The target is an antitoxin Xre/MbcA/ParS-like toxin-binding domain-containing protein from Limimaricola, and the starting design is a 122-residue nanobody that sits against a largely helical surface of it. All structures and binding outcomes are predictions from modeled complexes, not measurements.

Target sequence: MTAQDLIRPDGTVALDALLAGLGLTEAELALALGMSQNSLATPPRSIALASQRKLRDFVEILMTVVPWAGSLPQAFDWFSTQPLASFGNRTAADLVRKGRAEAVKSHISRIAIGEYA

Starting design: QWQLVESGGGLVQAGGSLRLSCTASGFTFSSYNMGWYRQTAGNEREWVAAILSNGRIDYADSVKGRFTISRDNAKNTVYLQMNSLKPEDTAVYYCAAIEPVKGRWGSIKKYWGQGTPVTVSS

Numbering is sequential along each chain, not by antibody convention. Binder residues Trp47, Ala50, Ile98 and Ile108 surround target Ile113, while binder Tyr37 and Lys110 engage target Glu115. In CDR2, Arg56 forms salt bridges with target Glu60 and Glu102, and Asp58 pairs with target Arg110. CDR3 runs along target Pro67 and Trp68. This design is the first lead, and each candidate is made from and compared with the current lead.

## Candidate 1: Asp58Asn

Asp58Asn pushes predicted binding downward. The neutral amide cannot keep this CDR2 position's salt bridge to target Arg110, which may matter in this background. No reliable pose emerges, and the mutation is dropped.

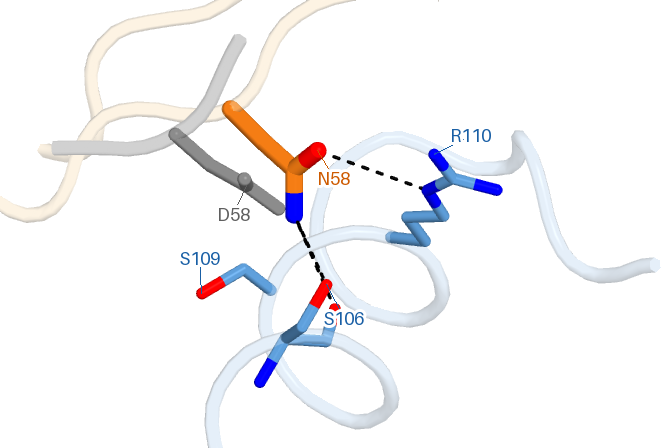
Asp58Asn near target Ser106, Ser109 and Arg110, with the old side chain gray, the new one orange and target residues blue. The close-ups each come from a single predicted structure, whose polar contacts are dashed; only those that persist from model to model count as bonds in the text.

## Candidate 2: Val101Ile

According to the prediction, Val101Ile makes the binder about as good at holding the target as before. The longer CDR3 side chain keeps valine's packing against target Trp68 and Ala112 and also reaches Ile111, without evident benefit. Valine stays.

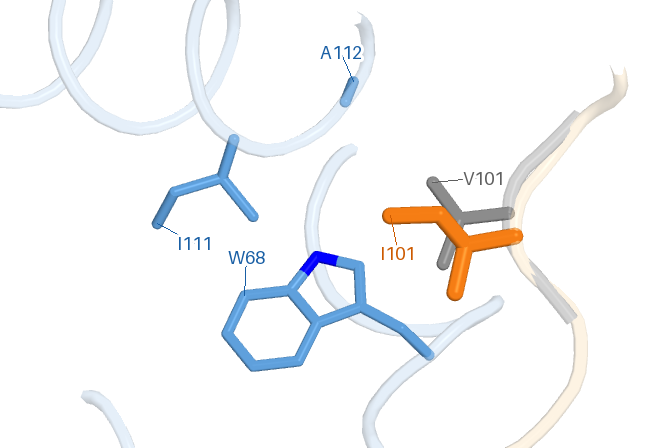
Val101Ile beside target Trp68, Ile111 and Ala112.

## Candidate 3: Arg56Leu

In the model, Arg56Leu appears to boost binding. Arginine bridges to target Glu60 and Glu102 and hydrogen-bonds to Ser106 and Ser109, but lies near the positive Lys105. Leucine instead rests against target Thr64, Lys105 and Ile108, and binder Asp58 gains a hydrogen bond to target Ser106. In this background, nonpolar packing and reduced repulsion may outweigh the lost bonds. This becomes the current lead.

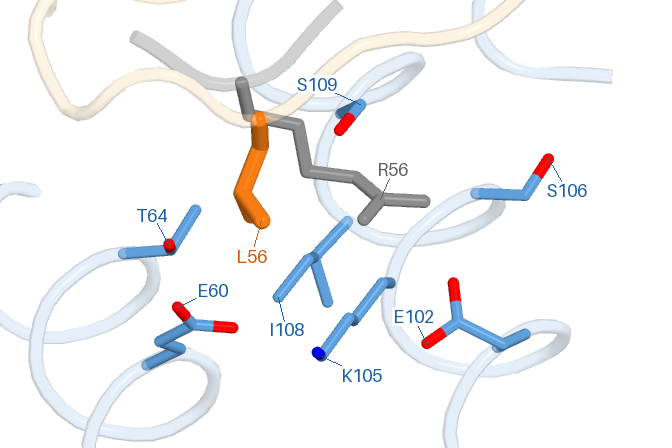
Arg56Leu among target Glu60, Thr64, Glu102, Lys105 and Ile108.

## Candidate 4: Ile98Asn and Lys110Asn

For Ile98Asn with Lys110Asn, the predicted effect on binding is strongly unfavorable. In the lead's CDR3, Ile98 packs against target Ile113, while Lys110 bonds to that residue's backbone and pairs with target Glu115. Asparagine supplies neither a hydrophobic surface nor a charge, but the rejected pair gives no dependable pose, and the two effects cannot be separated.

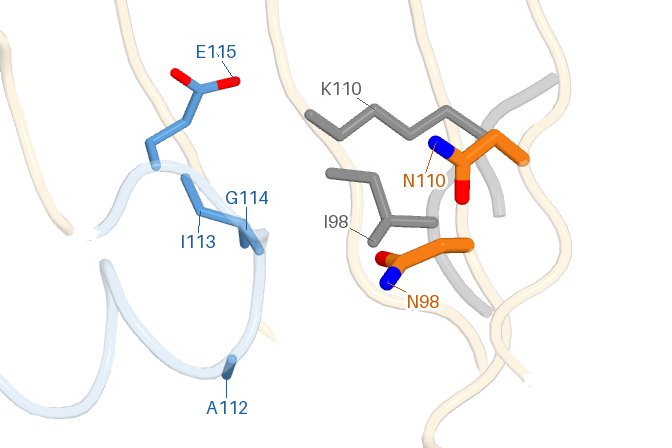
Ile98Asn and Lys110Asn laid onto the earlier pose, near target Ile113 and Glu115.

## Candidate 5: Ile98Met

With Ile98Met, the modeled interface is likely worse than the current lead's. Methionine still touches target Ile113, but its different shape seems to shift its neighbors. Binder Tyr37 and Pro100 gain contacts, whereas binder Leu56, Tyr59 and Ile108 lose theirs with target Thr64, Arg110 and Ile113, respectively. Isoleucine stays.

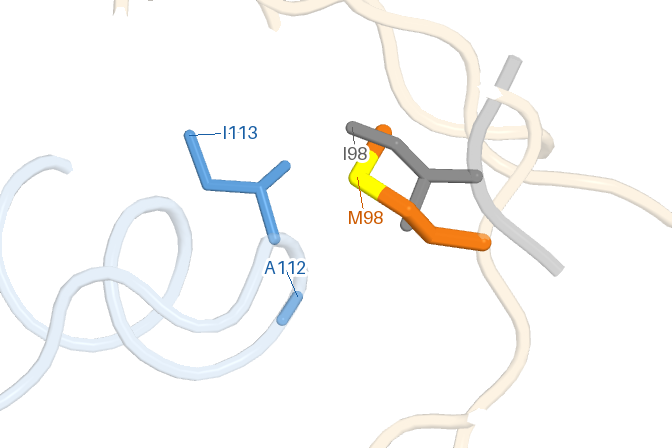
Ile98Met beside target Ala112 and Ile113.

## Candidate 6: Asp58Asn and Arg104Lys

Together, Asp58Asn and Arg104Lys push predicted binding upward. Position 58 gives up its bonds to target Ser106 and Arg110 and only grazes Ser109. In CDR3, Arg104 has no stable contact, and lysine merely brushes target Trp68. Elsewhere, binder Pro100 settles onto target Pro67 and Trp68, and binder Asn54 bonds to the target Glu60 backbone, although binder Tyr37 loses target Glu115. The benefit may therefore be indirect. Both mutations are carried forward.

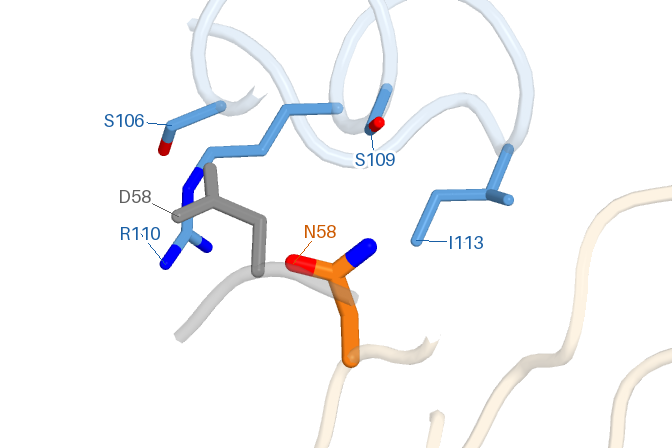
Asp58Asn near target Ser106, Ser109, Arg110 and Ile113.

## Candidate 7: Val101Phe

Val101Phe is predicted to make the binder worse at holding the target. Phenylalanine packs against target Trp68, which valine now only skims, but the new Pro100 and Asn54 contacts of the binder disappear. The bulky ring may displace the loop, at a cost that the restored bond from binder Tyr37 to target Glu115 does not repay. Valine stays.

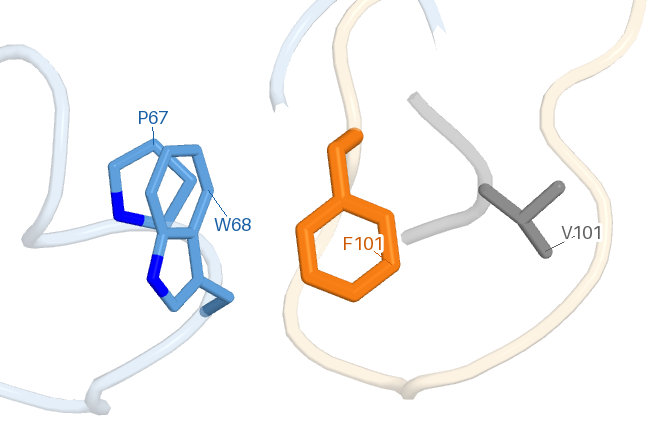
Val101Phe near target Pro67 and Trp68, with the old binder laid onto the new pose.

## Candidate 8: Leu56Arg

Leu56Arg appears to boost computed binding. Leucine by now packs only against target Lys105. Arginine keeps that contact and recovers the salt bridges to target Glu60 and Glu102, despite the nearby like charge. Binder Asn58 and Trp105 gain packing, while binder Asn54 and Gly103 lose hydrogen bonds. This reversal of candidate 3 suggests that the preference at position 56 depends on the surrounding sequence. It becomes the current lead.

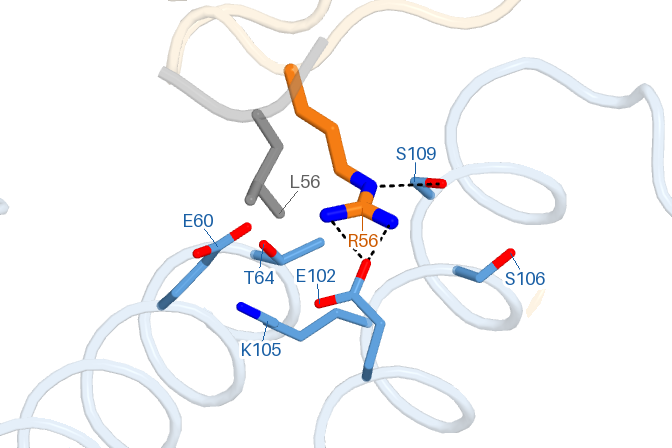
Leu56Arg among target Glu60, Glu102 and Lys105.

## Candidate 9: Asn33Asp and Lys110Gln

For Asn33Asp with Lys110Gln, the computed call is strongly unfavorable. In the lead, Asn33 of CDR1 hydrogen-bonds to the target Ala112 backbone, and binder Lys110 pairs with target Glu115. Losing either the hydrogen-bond donor or the positive charge could be costly, but no reliable pose is obtained. Neither mutation is kept.

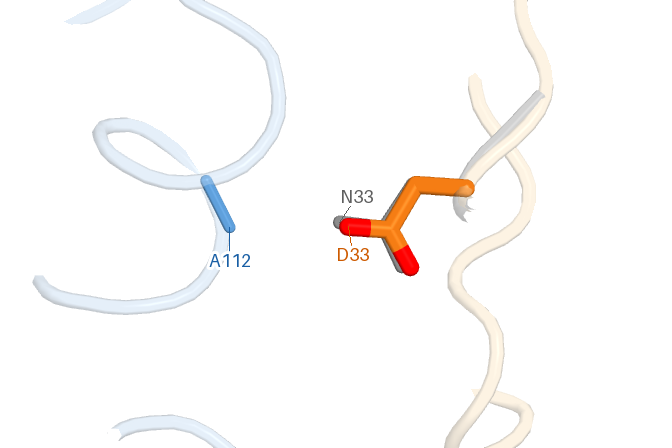
Asn33Asp laid onto the earlier pose, beside target Ala112.

## Candidate 10: Asn33Ile

Asn33Ile likely gives a poorer modeled interface than the current lead's. Packing against target Ala112 replaces the hydrogen bond to its backbone, apparently a poor exchange even though binder Asn54 gains a bond to target Glu60. Asparagine stays.

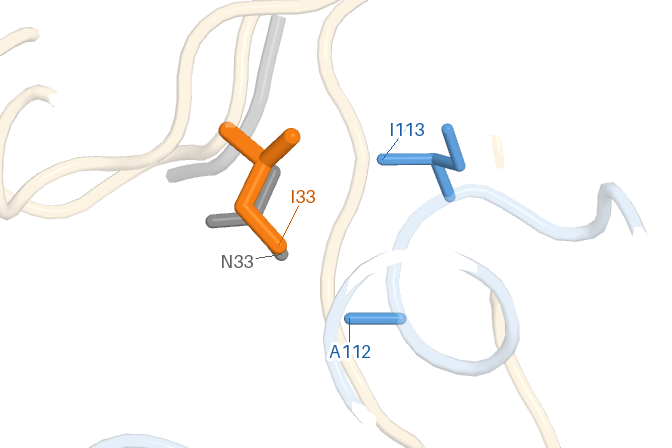
Asn33Ile beside target Ala112 and Ile113.

## Candidate 11: Ser107Asp

Ser107Asp pushes predicted binding sharply downward. This CDR3 serine makes a backbone hydrogen bond to target Trp68. Aspartate could in principle keep it, but a charge may be poorly tolerated beside the aromatic ring. No trustworthy pose tests that idea, and serine stays.

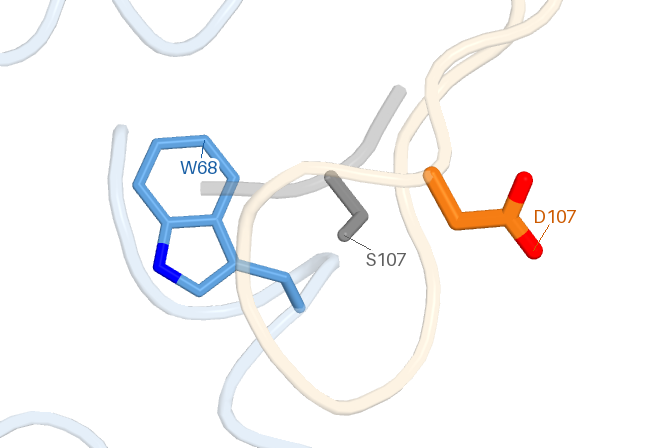
Ser107Asp beside target Trp68.

## Candidate 12: Asn54Asp

According to the prediction, Asn54Asp makes the binder much worse at holding the target. The CDR2 asparagine lightly touches target Glu60 and Thr64, whereas aspartate holds no stable contact. Binder Arg56 gains a bond to target Thr64 but loses Glu102 and Lys105. Repulsion from target Glu60 is a plausible cause, and the mutation is dropped.

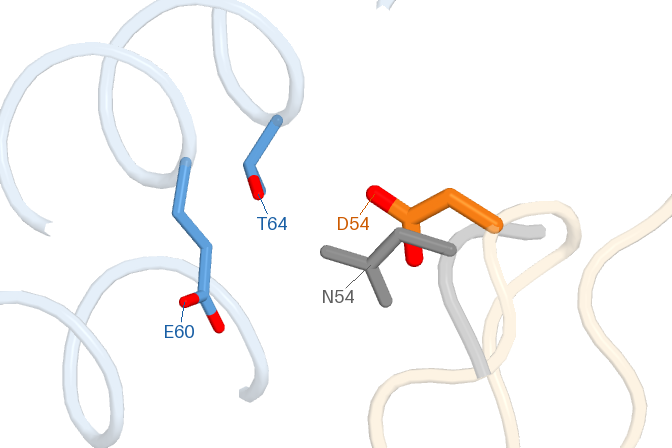
Asn54Asp near target Glu60 and Thr64.

## Candidate 13: Ile108Ser

In the model, Ile108Ser appears to compromise binding severely. The binder's CDR3 isoleucine packs against target Ala112 and Gly114, while the small, polar serine only grazes target Trp68, Ile111 and Ala112. Lost hydrophobic bulk probably explains the drop. Isoleucine stays.

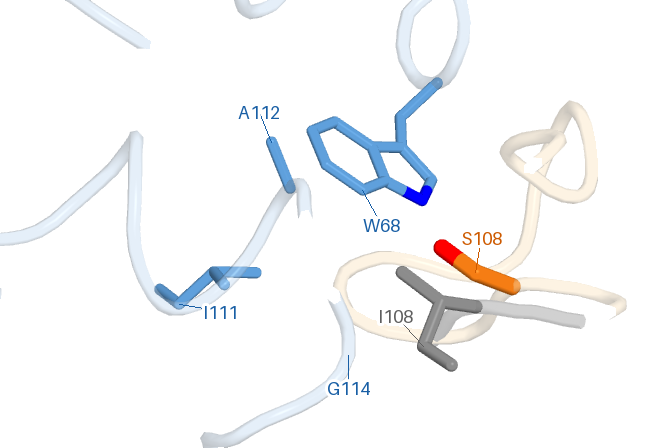
Ile108Ser near target Trp68, Ile111, Ala112 and Gly114.

## Candidate 14: Pro100Phe

The predicted effect of Pro100Phe on binding is strongly unfavorable. Phenylalanine keeps proline's packing against target Pro67 and Trp68 and adds Ala112, so the contacts do not explain the result. Proline, whose rigidity may help shape CDR3, is retained.

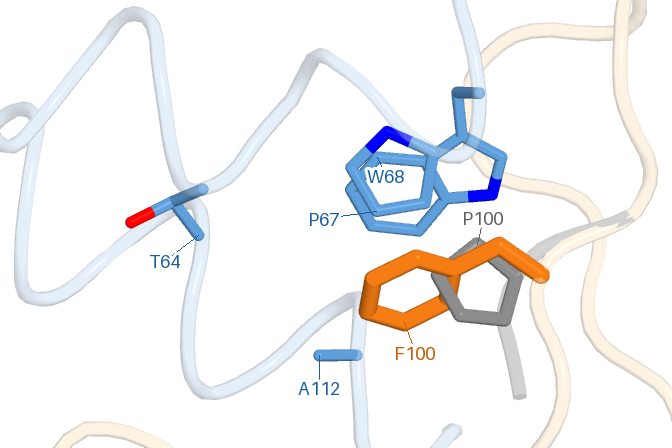
Pro100Phe near target Pro67, Trp68 and Ala112.

## Candidate 15: Lys102His

With Lys102His, the modeled interface is likely far worse than the current lead's. This CDR3 lysine only brushes target Pro67, Trp68 and Gly70, and the variant cannot be placed reliably. Such light contacts leave the loss unexplained. Lysine stays.

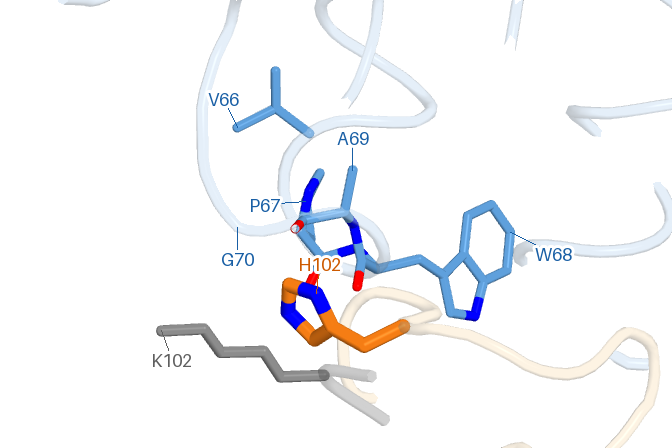
Lys102His laid onto the earlier pose, near target Pro67, Trp68 and Gly70.

## Candidate 16: Trp105Thr and Gly106Phe

Trp105Thr with Gly106Phe drives predicted binding steeply downward. In CDR3, Trp105 lies against target Trp68, Trp78, Gln82 and Ile111, and Gly106 skims target Trp68 and Ile111. Lost packing, crowding at the glycine site, or both could be responsible. The pair yields no dependable pose and is dropped.

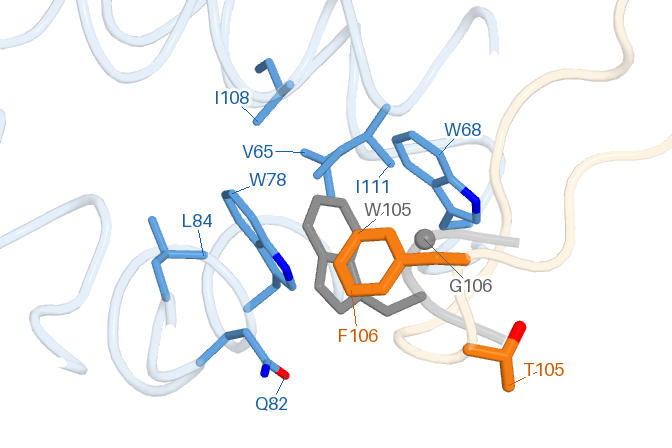
Trp105Thr and Gly106Phe laid onto the earlier pose, near target Trp68, Trp78, Gln82 and Ile111.

## Candidate 17: Trp105Pro and Ile108Val

Trp105Pro with Ile108Val is predicted to leave the binder's hold about the same. Proline keeps only target Trp68 among tryptophan's partners, and valine packs against target Ile113 and Gly114 rather than Ala112 and Gly114. Binder Ser107 loses its hydrogen bond, but new packing by binder Arg56, Pro100 and Lys102 may compensate. The current lead stands.

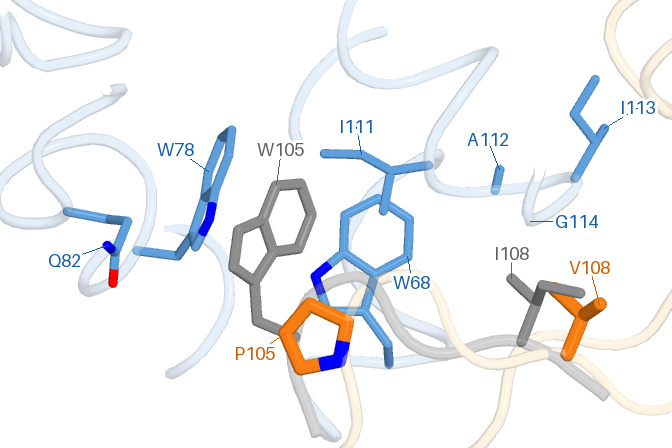
Trp105Pro and Ile108Val near target Trp68, Trp78, Ala112, Ile113 and Gly114.

## Overall comparison

Candidate 8 is the best design, with far better predicted binding than the start and a moderately confident interface.

Final design: QWQLVESGGGLVQAGGSLRLSCTASGFTFSSYNMGWYRQTAGNEREWVAAILSNGRINYADSVKGRFTISRDNAKNTVYLQMNSLKPEDTAVYYCAAIEPVKGKWGSIKKYWGQGTPVTVSS

It differs from the start by Asp58Asn and Arg104Lys. Because Asp58Asn alone is unfavorable in candidate 1, Lys104 makes the difference when Asn58 is present, although its own contacts do not show why.

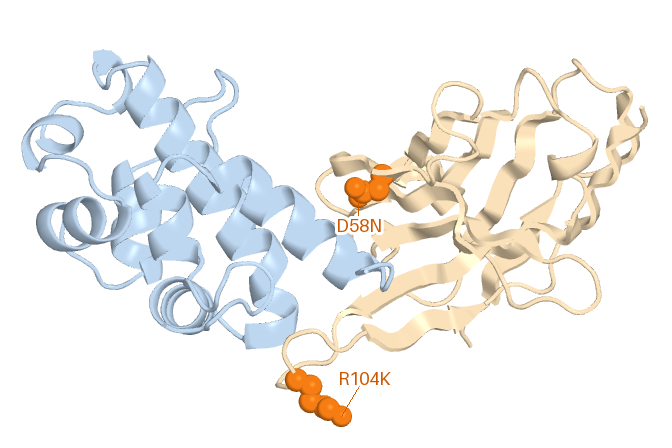
The final complex, with the target pale blue, the binder pale orange and the side chains that differ from the start as orange spheres.

## What the target wants

The predictions favor a hydrophobic cradle for target Ile113, built from binder Trp47, Ala50, Leu52 and Ile98. Around it they favor polar partners: Tyr37 and a positive Lys110 for target Glu115, and Asn33 for the target Ala112 backbone. With binder Asn58 and Lys104 in place, Arg56 suits target Glu60 and Glu102. In CDR3, Pro100 and backbone hydrogen bonds hold target Trp68, and position 108 prefers a branched nonpolar side chain. Binder Trp105 packs broadly but can give way to proline, at least alongside Val108.

The predictions disfavor aspartate at binder positions 54 and 107, phenylalanine at 100 and 101, isoleucine at 33, methionine at 98, histidine at 102 and serine at 108.